# Mutating a nanobody against an actinomycete plasmid activator

An arginine stands out among the threonines, serine and small hydrophobic residues on the strands of this target, the plasmid replication, integration and excision activator from Actinomycetes. The binder was a 120-residue nanobody modelled against those strands and the neighboring loops. All structures and binding outcomes here were computed, not measured.

Target sequence: MPSYAIDSKRQPMTATGIVEPVFEWEETPDGRRRPSETQARNEATGMPLWQVEVLYTQVVFGRRSTATAMVTVDAEEEPKPRDLSPIGFVALRAEVRVNKAGGITEYWNAESVLLPSSSSKPAGAGNPNDKAAA

Starting nanobody: QVQLQESGGGLVQAGGSLRLSCAASGSTDSIAAAGWYRQAPGKEREQVAGINNLGRTRYADSVKGRFTISRDNDTVYLQMNSLKPEDTAVYYCAALFPSDDDELGLALYWGQGTQVTVSS

The two are predicted to dock like this:
């Protein structure tokens, strides 16, 4: 399956605030497979795997559309991106495959999340009183 | 010029239920993602729940099992059950819409807020 390095600065993404652990698969006694209660870990780093939900804009045949993706990262603690806000990634990659219906399925991963500095004043950039006036 | 309007807040006794609604107007585009947030006096705003355009949801630990976010076209809902006095806050909805004027292609809008007060 082809995998492509993505320049996170040229592919802006917005976090939705949804972050989910990735669970290991297990085989039931009847031979079926399902997610277990054990969080999967990156074999190389030993750290737990998480999926961070993002939105991004793409242009296909000159038309703009909004896409949703889950970006897999490993981190000792659950990433806490500011929701509905820009988010970046270190070493962002996309794996592309054709699904059974003939469409495109994309699997996104990165080494880590790039969050704004915690010492910044994040409340000012989305203050409901400043931005909610219509 | 998108506008979001919350409704459904009010006064309720502990253990009661409320359903908040957030109606979007001024756009022909679908909501790309939305969330419910709350802010109690003297505290910072916190996310309560979020939902994306595929229907995936996320909840703050303090409300899991009690609150349910959902959406129907241009309206976002928050069903709040088993309410506690600590749920007292102004509740805001926020939503992302496609925008040609934003370099991210999405613009964030906030509602004006609706008061929820839970008495013991």
């Amino acid at each position: 399956m082809p995998s492509y390095a993505i320049d996170s600065k040229r592919q802006p993404m917005t976090a939705t605030g949804i972050v989910e652990p990735v669970f290991e698969w297990e085989e039931t006694p009847d031979g079926r497979r399902r997610p277990s209660e054990t969080q999967a870990r990156n074999e190389a780093t030993g750290m737990p795997l998480w999926q961070v939900e993002v939105l991004y804009t793409q242009v296909v045949f000159g038309r703009r559309s909004t896409a949703t993706a889950m970006v897999t990262v490993d981190a000792e603690e659950e990433p806490k991106p500011r929701d509905l806000s820009p988010i970046g990634f270190v070493a962002l990659r996309a794996e592309v495959r054709v699904n059974k219906a003939g469409g495109i399925t994309e699997y996104w991963n990165a080494e880590s999340v790039l969050l704004p500095s915690s010492s910044s004043k994040p409340a000012g950039a989305g203050n409901p009183n400043d931005k909610a006036a219509a | 010029q998108v506008q979001l309007q919350e409704s459904g807040g009010g006064l309720v006794q502990a253990g009661g239920s409320l359903r908040l609604s957030c109606a979007a107007s001024g756009s022909t585009d679908s909501i790309a993602a939305a969330g419910w947030y709350r802010q109690a006096p003297g505290k910072e705003r916190e996310q309560v729940a979020g939902i994306n355009n595929l229907g995936r949801t996320r909840y703050a630990d303090s409300v899991k099992g009690r609150f349910t976010i959902s959406r129907d076209n241009d309206t976002v809902y928050l069903q709040m059950n088993s309410l506690k006095p600590e749920d007292t806050a102004v509740y805001y909805c926020a939503a992302l819409f496609p925008s040609d004027d934003d370099e991210l292609g999405l613009a964030l809008y906030w509602g004006q807020g609706t008061q929820v007060t839970v008495s013991s």

Numbering runs sequentially along each chain and follows no antibody scheme. At the start, Asn52 and Asn53 in the nanobody's second binding loop, CDR2, hydrogen-bonded to target Glu53 and Thr68, respectively. In CDR3, Asp100 paired with the target's arginine, Arg64, while several leucines lay against target residues including Leu55 and Leu84.

## Arginine 58 to methionine and alanine 95 to valine

This variant was expected to bind more weakly than the starting design, which remained the running best. In CDR2, Arg58 had rested against target Ile18 and Glu20, whereas Ala95 in CDR3 had no consistent contact. The variant could not be placed reliably. Losing a positive charge near the glutamate may have hurt, but the two mutations were not separated.

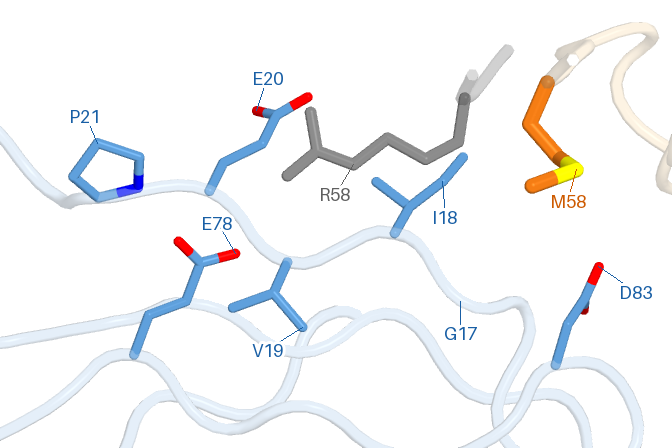
Arginine 58 to methionine, with the old side chain gray, the new one orange, and target residues, including Ile18 and Glu20, blue. Each close-up shows one of several predicted models, with close polar atoms joined by dashes; some don't hold up in repeat predictions, and the text doesn't count them.

## Asparagine 53 to tyrosine, leucine 96 to glycine and glycine 105 to aspartate

Predicted binding after these mutations was worse than that of the running best, and they were dropped. Binder Asn53 had bonded to target Thr68. In CDR3, Leu96 had contacted target Thr14 and Leu84, and Gly105 had grazed target Thr57 and Arg64. No dependable arrangement emerged, and no single mutation could be blamed.

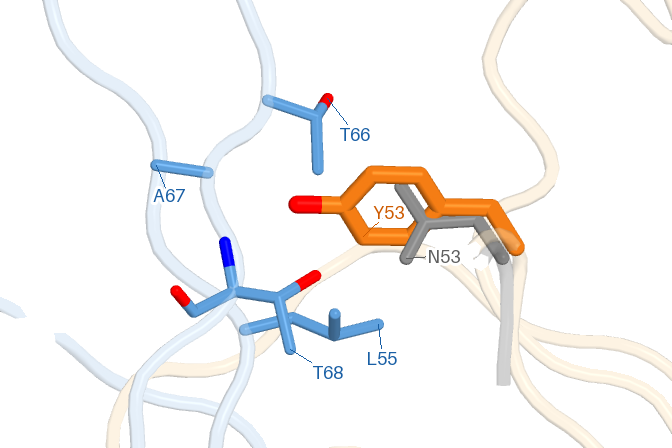
Asparagine 53 to tyrosine, overlaid on the earlier design's pose, beside target Leu55, Thr66, Ala67 and Thr68.

## Asparagine 53 to glutamine

The computed effect on binding was favorable, and the mutation was kept. Binder Gln53 retained the hydrogen bond to target Thr68 and added one to the backbone of target Thr66, plausibly because an extra methylene extended the amide's reach. Nearby, binder Arg56 gained contact with target Ile18, and binder Arg58 bonded to the backbone of target Gly17.

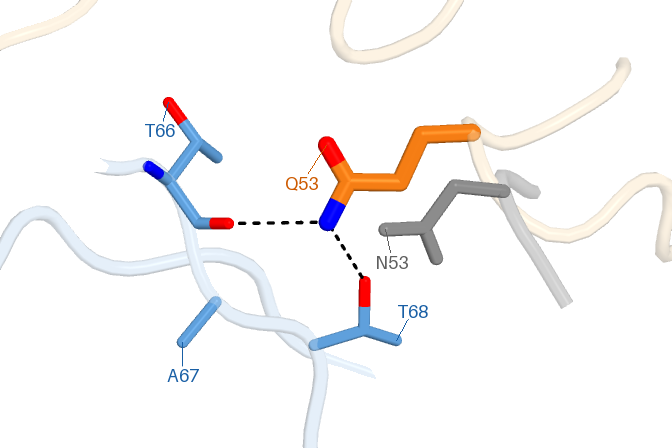
Asparagine 53 to glutamine, with target Thr66, Ala67 and Thr68.

## Leucine 96 to methionine and glutamate 103 to tyrosine

Relative to the running best, this CDR3 pair made a poorer predicted binder and was discarded. Binder Met96 touched target Thr14 and Leu84, where leucine had by now touched only the latter. Binder Glu103 had brushed target Pro12, but tyrosine found no lasting partner. The nanobody shifted, bringing its Ala32 against target Thr66. These contacts did not explain the loss.

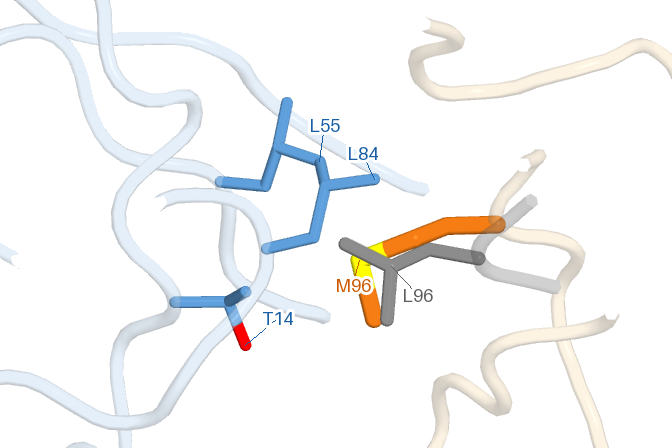
Leucine 96 to methionine, with target Thr14, Leu55 and Leu84.

## Tyrosine 109 to threonine

The predicted verdict on this mutation was neutral, so tyrosine stayed. Although the nanobody moved, neither side chain at this CDR3 position held a consistent target contact, which probably explained the indifference.

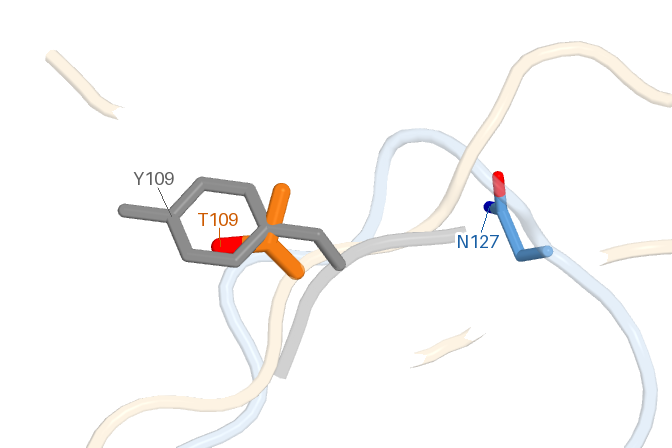
Tyrosine 109 to threonine, with target Asn127.

## Proline 98 to leucine and leucine 106 to phenylalanine

Placed in the running best, these CDR3 mutations shifted modelled binding favorably, and both were carried forward. Binder Pro98 had only skimmed target Arg64 and Thr66, whereas leucine settled against target Ser65. Binder Leu106 had contacted target Leu55 alone, but phenylalanine also covered target Tyr56, Thr57 and Thr66. A broad ring seemed suited to these strands, though the credit belonged to the pair.

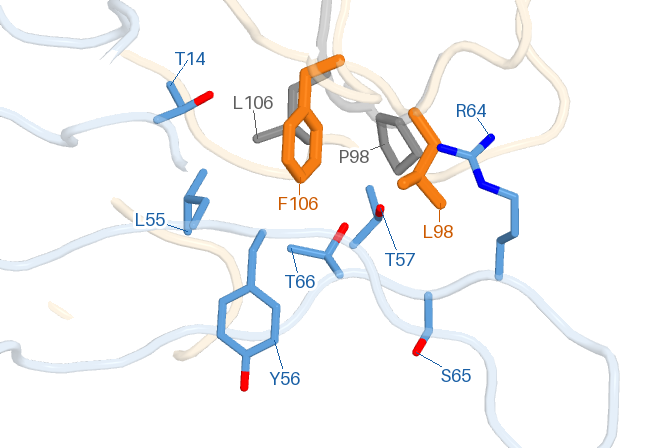
Leucine 106 to phenylalanine and proline 98 to leucine, with target Leu55 to Thr57 and Arg64 to Thr66.

## Leucine 98 to valine

For this variant, expected binding was on par with the running best's, and leucine was retained. As the nanobody repositioned, its residue 98 exchanged contact with target Ser65 for target Thr57 and Arg64. The two aliphatic side chains apparently offered packing of similar value.

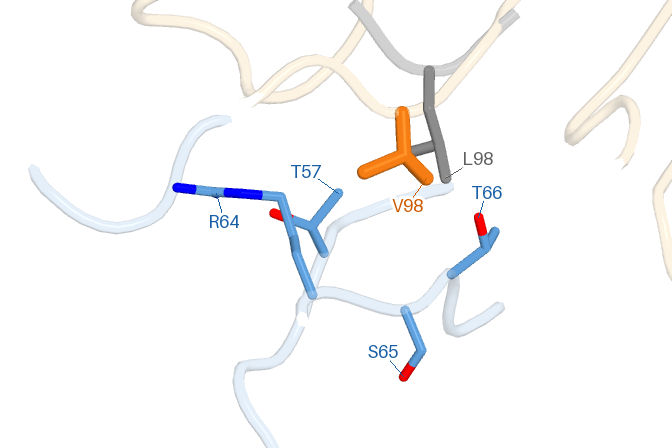
Leucine 98 to valine, with target Thr57, Arg64, Ser65 and Thr66.

## Leucine 96 to phenylalanine

Computed binding after this mutation was far worse than that of the running best, which stood. Binder Leu96 had lain against target Leu84, and with phenylalanine no convincing complex formed. The rigid ring may have been too bulky for this position near the base of CDR3.

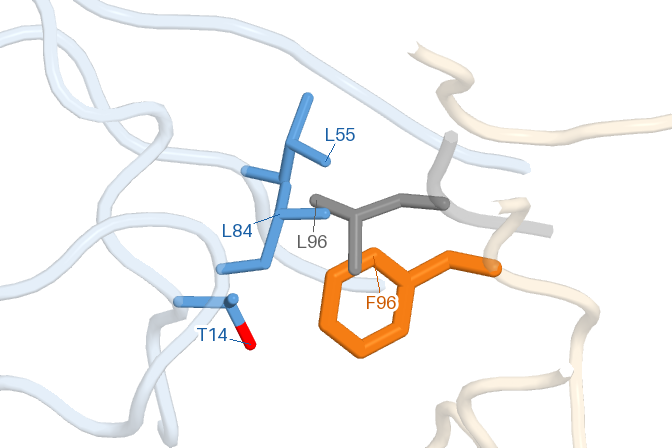
Leucine 96 to phenylalanine, with target Thr14, Leu55 and Leu84.

## Asparagine 52 to leucine

The predicted effect was favorable, and this variant became the running best. Binder residue 52 gave up its hydrogen bond to target Glu53 and nestled against target Thr16 and Leu55. Burying nonpolar surface was perhaps worth more than a bond for which water competes.

The nanobody also shifted. Its Tyr37 and Leu96 left target Leu84, with Leu96 meeting target Thr14 instead. Its Leu98 moved from target Ser65 to Arg64, and its Asp101 formed a salt bridge with target Lys131.

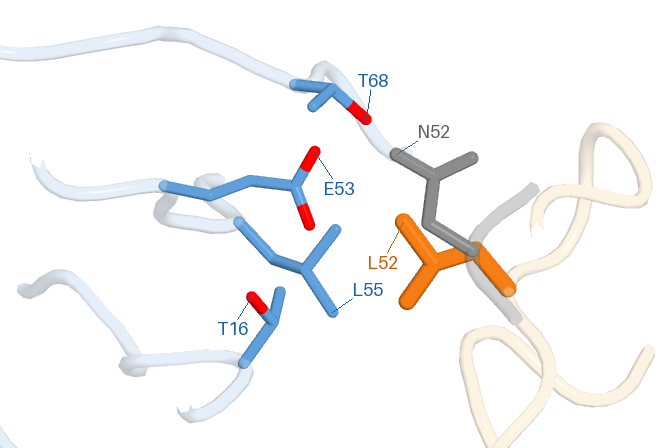
Asparagine 52 to leucine, with target Thr16, Glu53, Leu55 and Thr68.

## Tyrosine 109 to aspartate

Compared with the running best, this mutation gave a poorer modelled binder and was rejected. By now binder Tyr109 lay against target Lys131, whereas aspartate scarcely reached target Asn129. Binder Ala107 also lost the lysine, and backbone hydrogen bonds from binder Phe106 and Leu108 to target Ala134 and Ala132 disappeared. The ring, dispensable when threonine was tried, had apparently come to help hold the target's C-terminal tail.

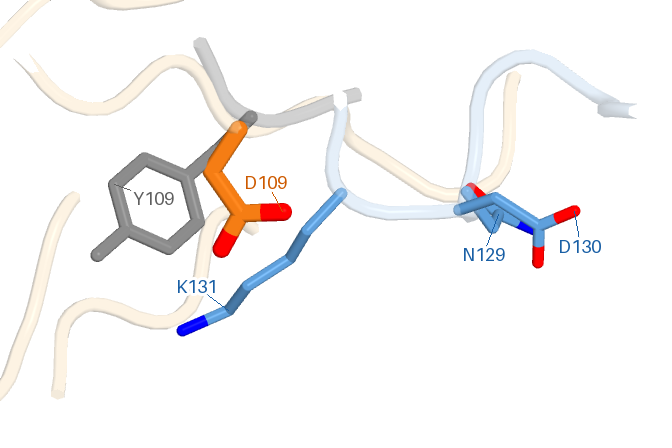
Tyrosine 109 to aspartate, with target Asn129, Asp130 and Lys131.

## Alanine 32 to serine, glutamine 53 to tyrosine and leucine 54 to threonine

The verdict was a predicted gain, and all three mutations were kept. In CDR1, Ser32 preserved alanine's contact with target Thr66 and added a hydrogen bond to it. Binder Gln53 had bonded to that same threonine, while tyrosine spread over target Leu55, Thr66 and Ala67 and bonded to the target backbone at Thr66 and Thr68. Binder Thr54 just reached target Thr68, where leucine had lacked a stable partner.

The nanobody resettled, gaining CDR3 contacts with target Thr57, Ser65 and Pro86 but losing others, including the salt bridge to target Lys131. Tyr53 had earlier appeared in a losing variant, a reminder that a group's outcome cannot be assigned to each member.

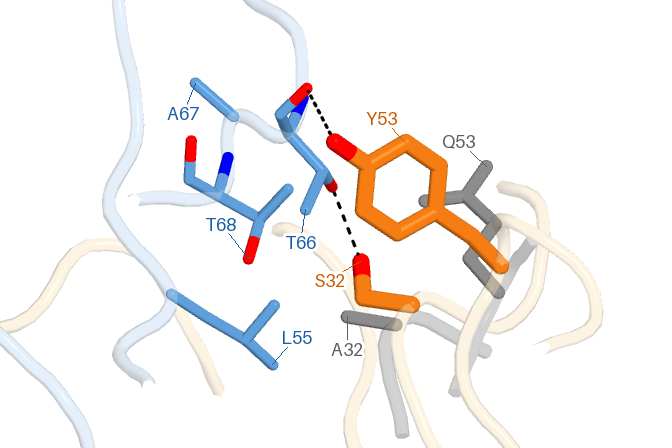
Glutamine 53 to tyrosine and alanine 32 to serine, with target Leu55, Thr66, Ala67 and Thr68.

## Leucine 96 to lysine

Introduced into the running best, this mutation shifted predicted binding very unfavorably and was dropped. Binder Leu96 had only lightly touched target Thr14 and Leu55, yet the lysine variant had no trustworthy placement. Burying a charge may have been costly, or leucine may have supported the shape of CDR3.

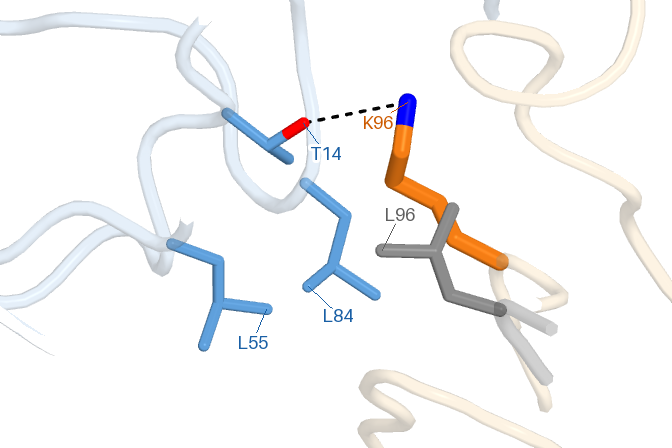
Leucine 96 to lysine, with target Thr14, Leu55 and Leu84.

## Leucine 52 to tryptophan

This variant was expected to bind far more weakly than the running best, so leucine stayed. Binder Trp52 kept contact with target Thr16 but lost target Leu55, and the displaced nanobody's Leu104 left target Pro86. The indole was probably too large for a space that leucine fitted.

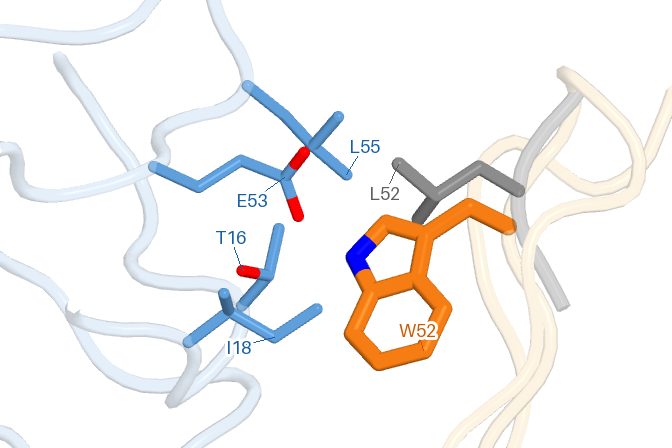
Leucine 52 to tryptophan, with target Thr16, Ile18, Glu53 and Leu55.

## Leucine 98 to tyrosine

Modelled binding after this mutation was better than that of the running best, and tyrosine was adopted. It kept leucine's contacts with target Thr57 and Ser65, added target Arg64, and hydrogen-bonded to both the backbone and side chain of target Thr66. A ring bearing a hydroxyl plausibly suited this polar patch better than leucine or valine.

In the accompanying shift, binder Leu96 and Glu103 met target Thr14 and Val59, while binder Tyr53 and Leu104 lost packing against target Thr68 and Pro86, respectively.

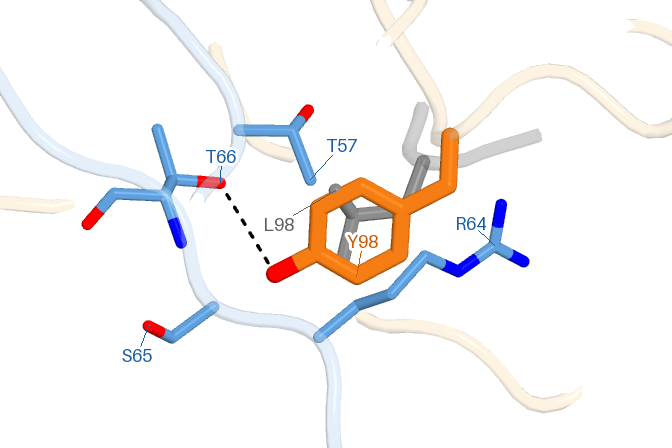
Leucine 98 to tyrosine, with target Thr57, Arg64, Ser65 and Thr66.

## Serine 99 to glutamine

The computed effect was neutral, and serine remained. Both versions of this CDR3 residue bonded to target Arg64 through their backbone, so the side chain probably mattered little. Binder Leu96 gained contact with target Leu84 as binder Glu103 lost target Val59.

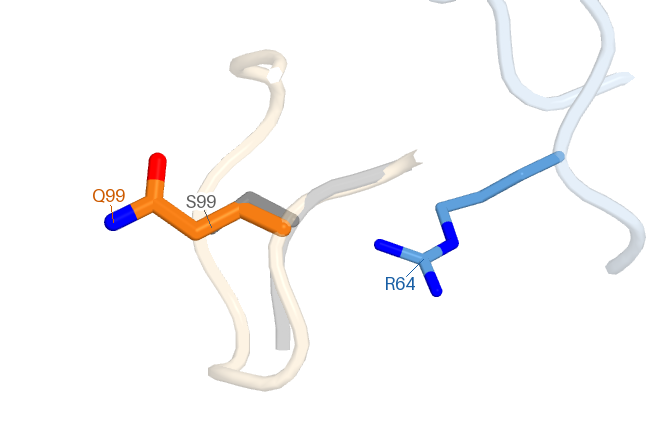
Serine 99 to glutamine, with target Arg64.

## The final design and the target's preferences

The best design overall came from the leucine 98 to tyrosine variant and carried Ser32, Leu52, Tyr53, Thr54, Tyr98 and Phe106. Its interface was confidently modelled, and its predicted binding was far better than the starting design's.

Final sequence: QVQLQESGGGLVQAGGSLRLSCAASGSTDSISAAGWYRQAPGKEREQVAGILYTGRTRYADSVKGRFTISRDNDTVYLQMNSLKPEDTAVYYCAALFYSDDDELGFALYWGQGTQVTVSS

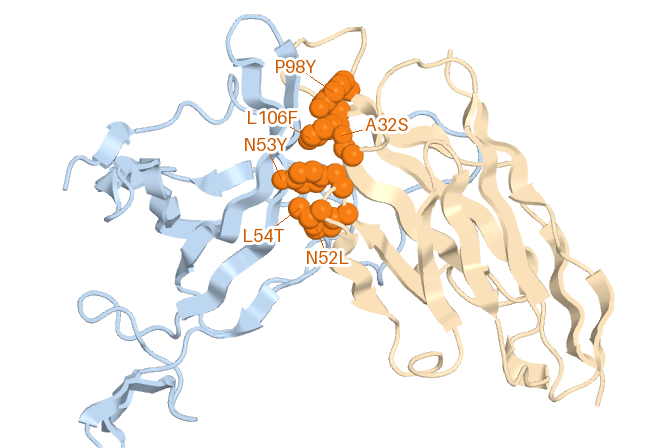
The final complex, with the target pale blue, the binder pale orange, and side chains that differ from the start as orange spheres.

The predictions favored covering the target's strands around Leu55, Thr57 and Arg64 to Thr68 with side chains that pack broadly and, near Thr66, also hydrogen-bond. The clearest evidence supported tyrosine at binder position 98 and a medium-sized hydrophobic residue, leucine, at 52. Aromatic rings at 53 and 106 and a small hydroxyl side chain at 32 were favored only as members of groups.

Around this center, binder Asp29 and Arg56 formed salt bridges with target Arg64 and Glu53, and framework Tyr37 and Gln47 bonded to target Asp83, though none was tested by mutation. Binder Phe106, Leu108 and Tyr109 held the target's tail.

The predictions argued against tryptophan at binder position 52 and aspartate at 109. They also favored keeping binder Leu96: every variant that replaced it fared worse, and phenylalanine or lysine alone fared far worse.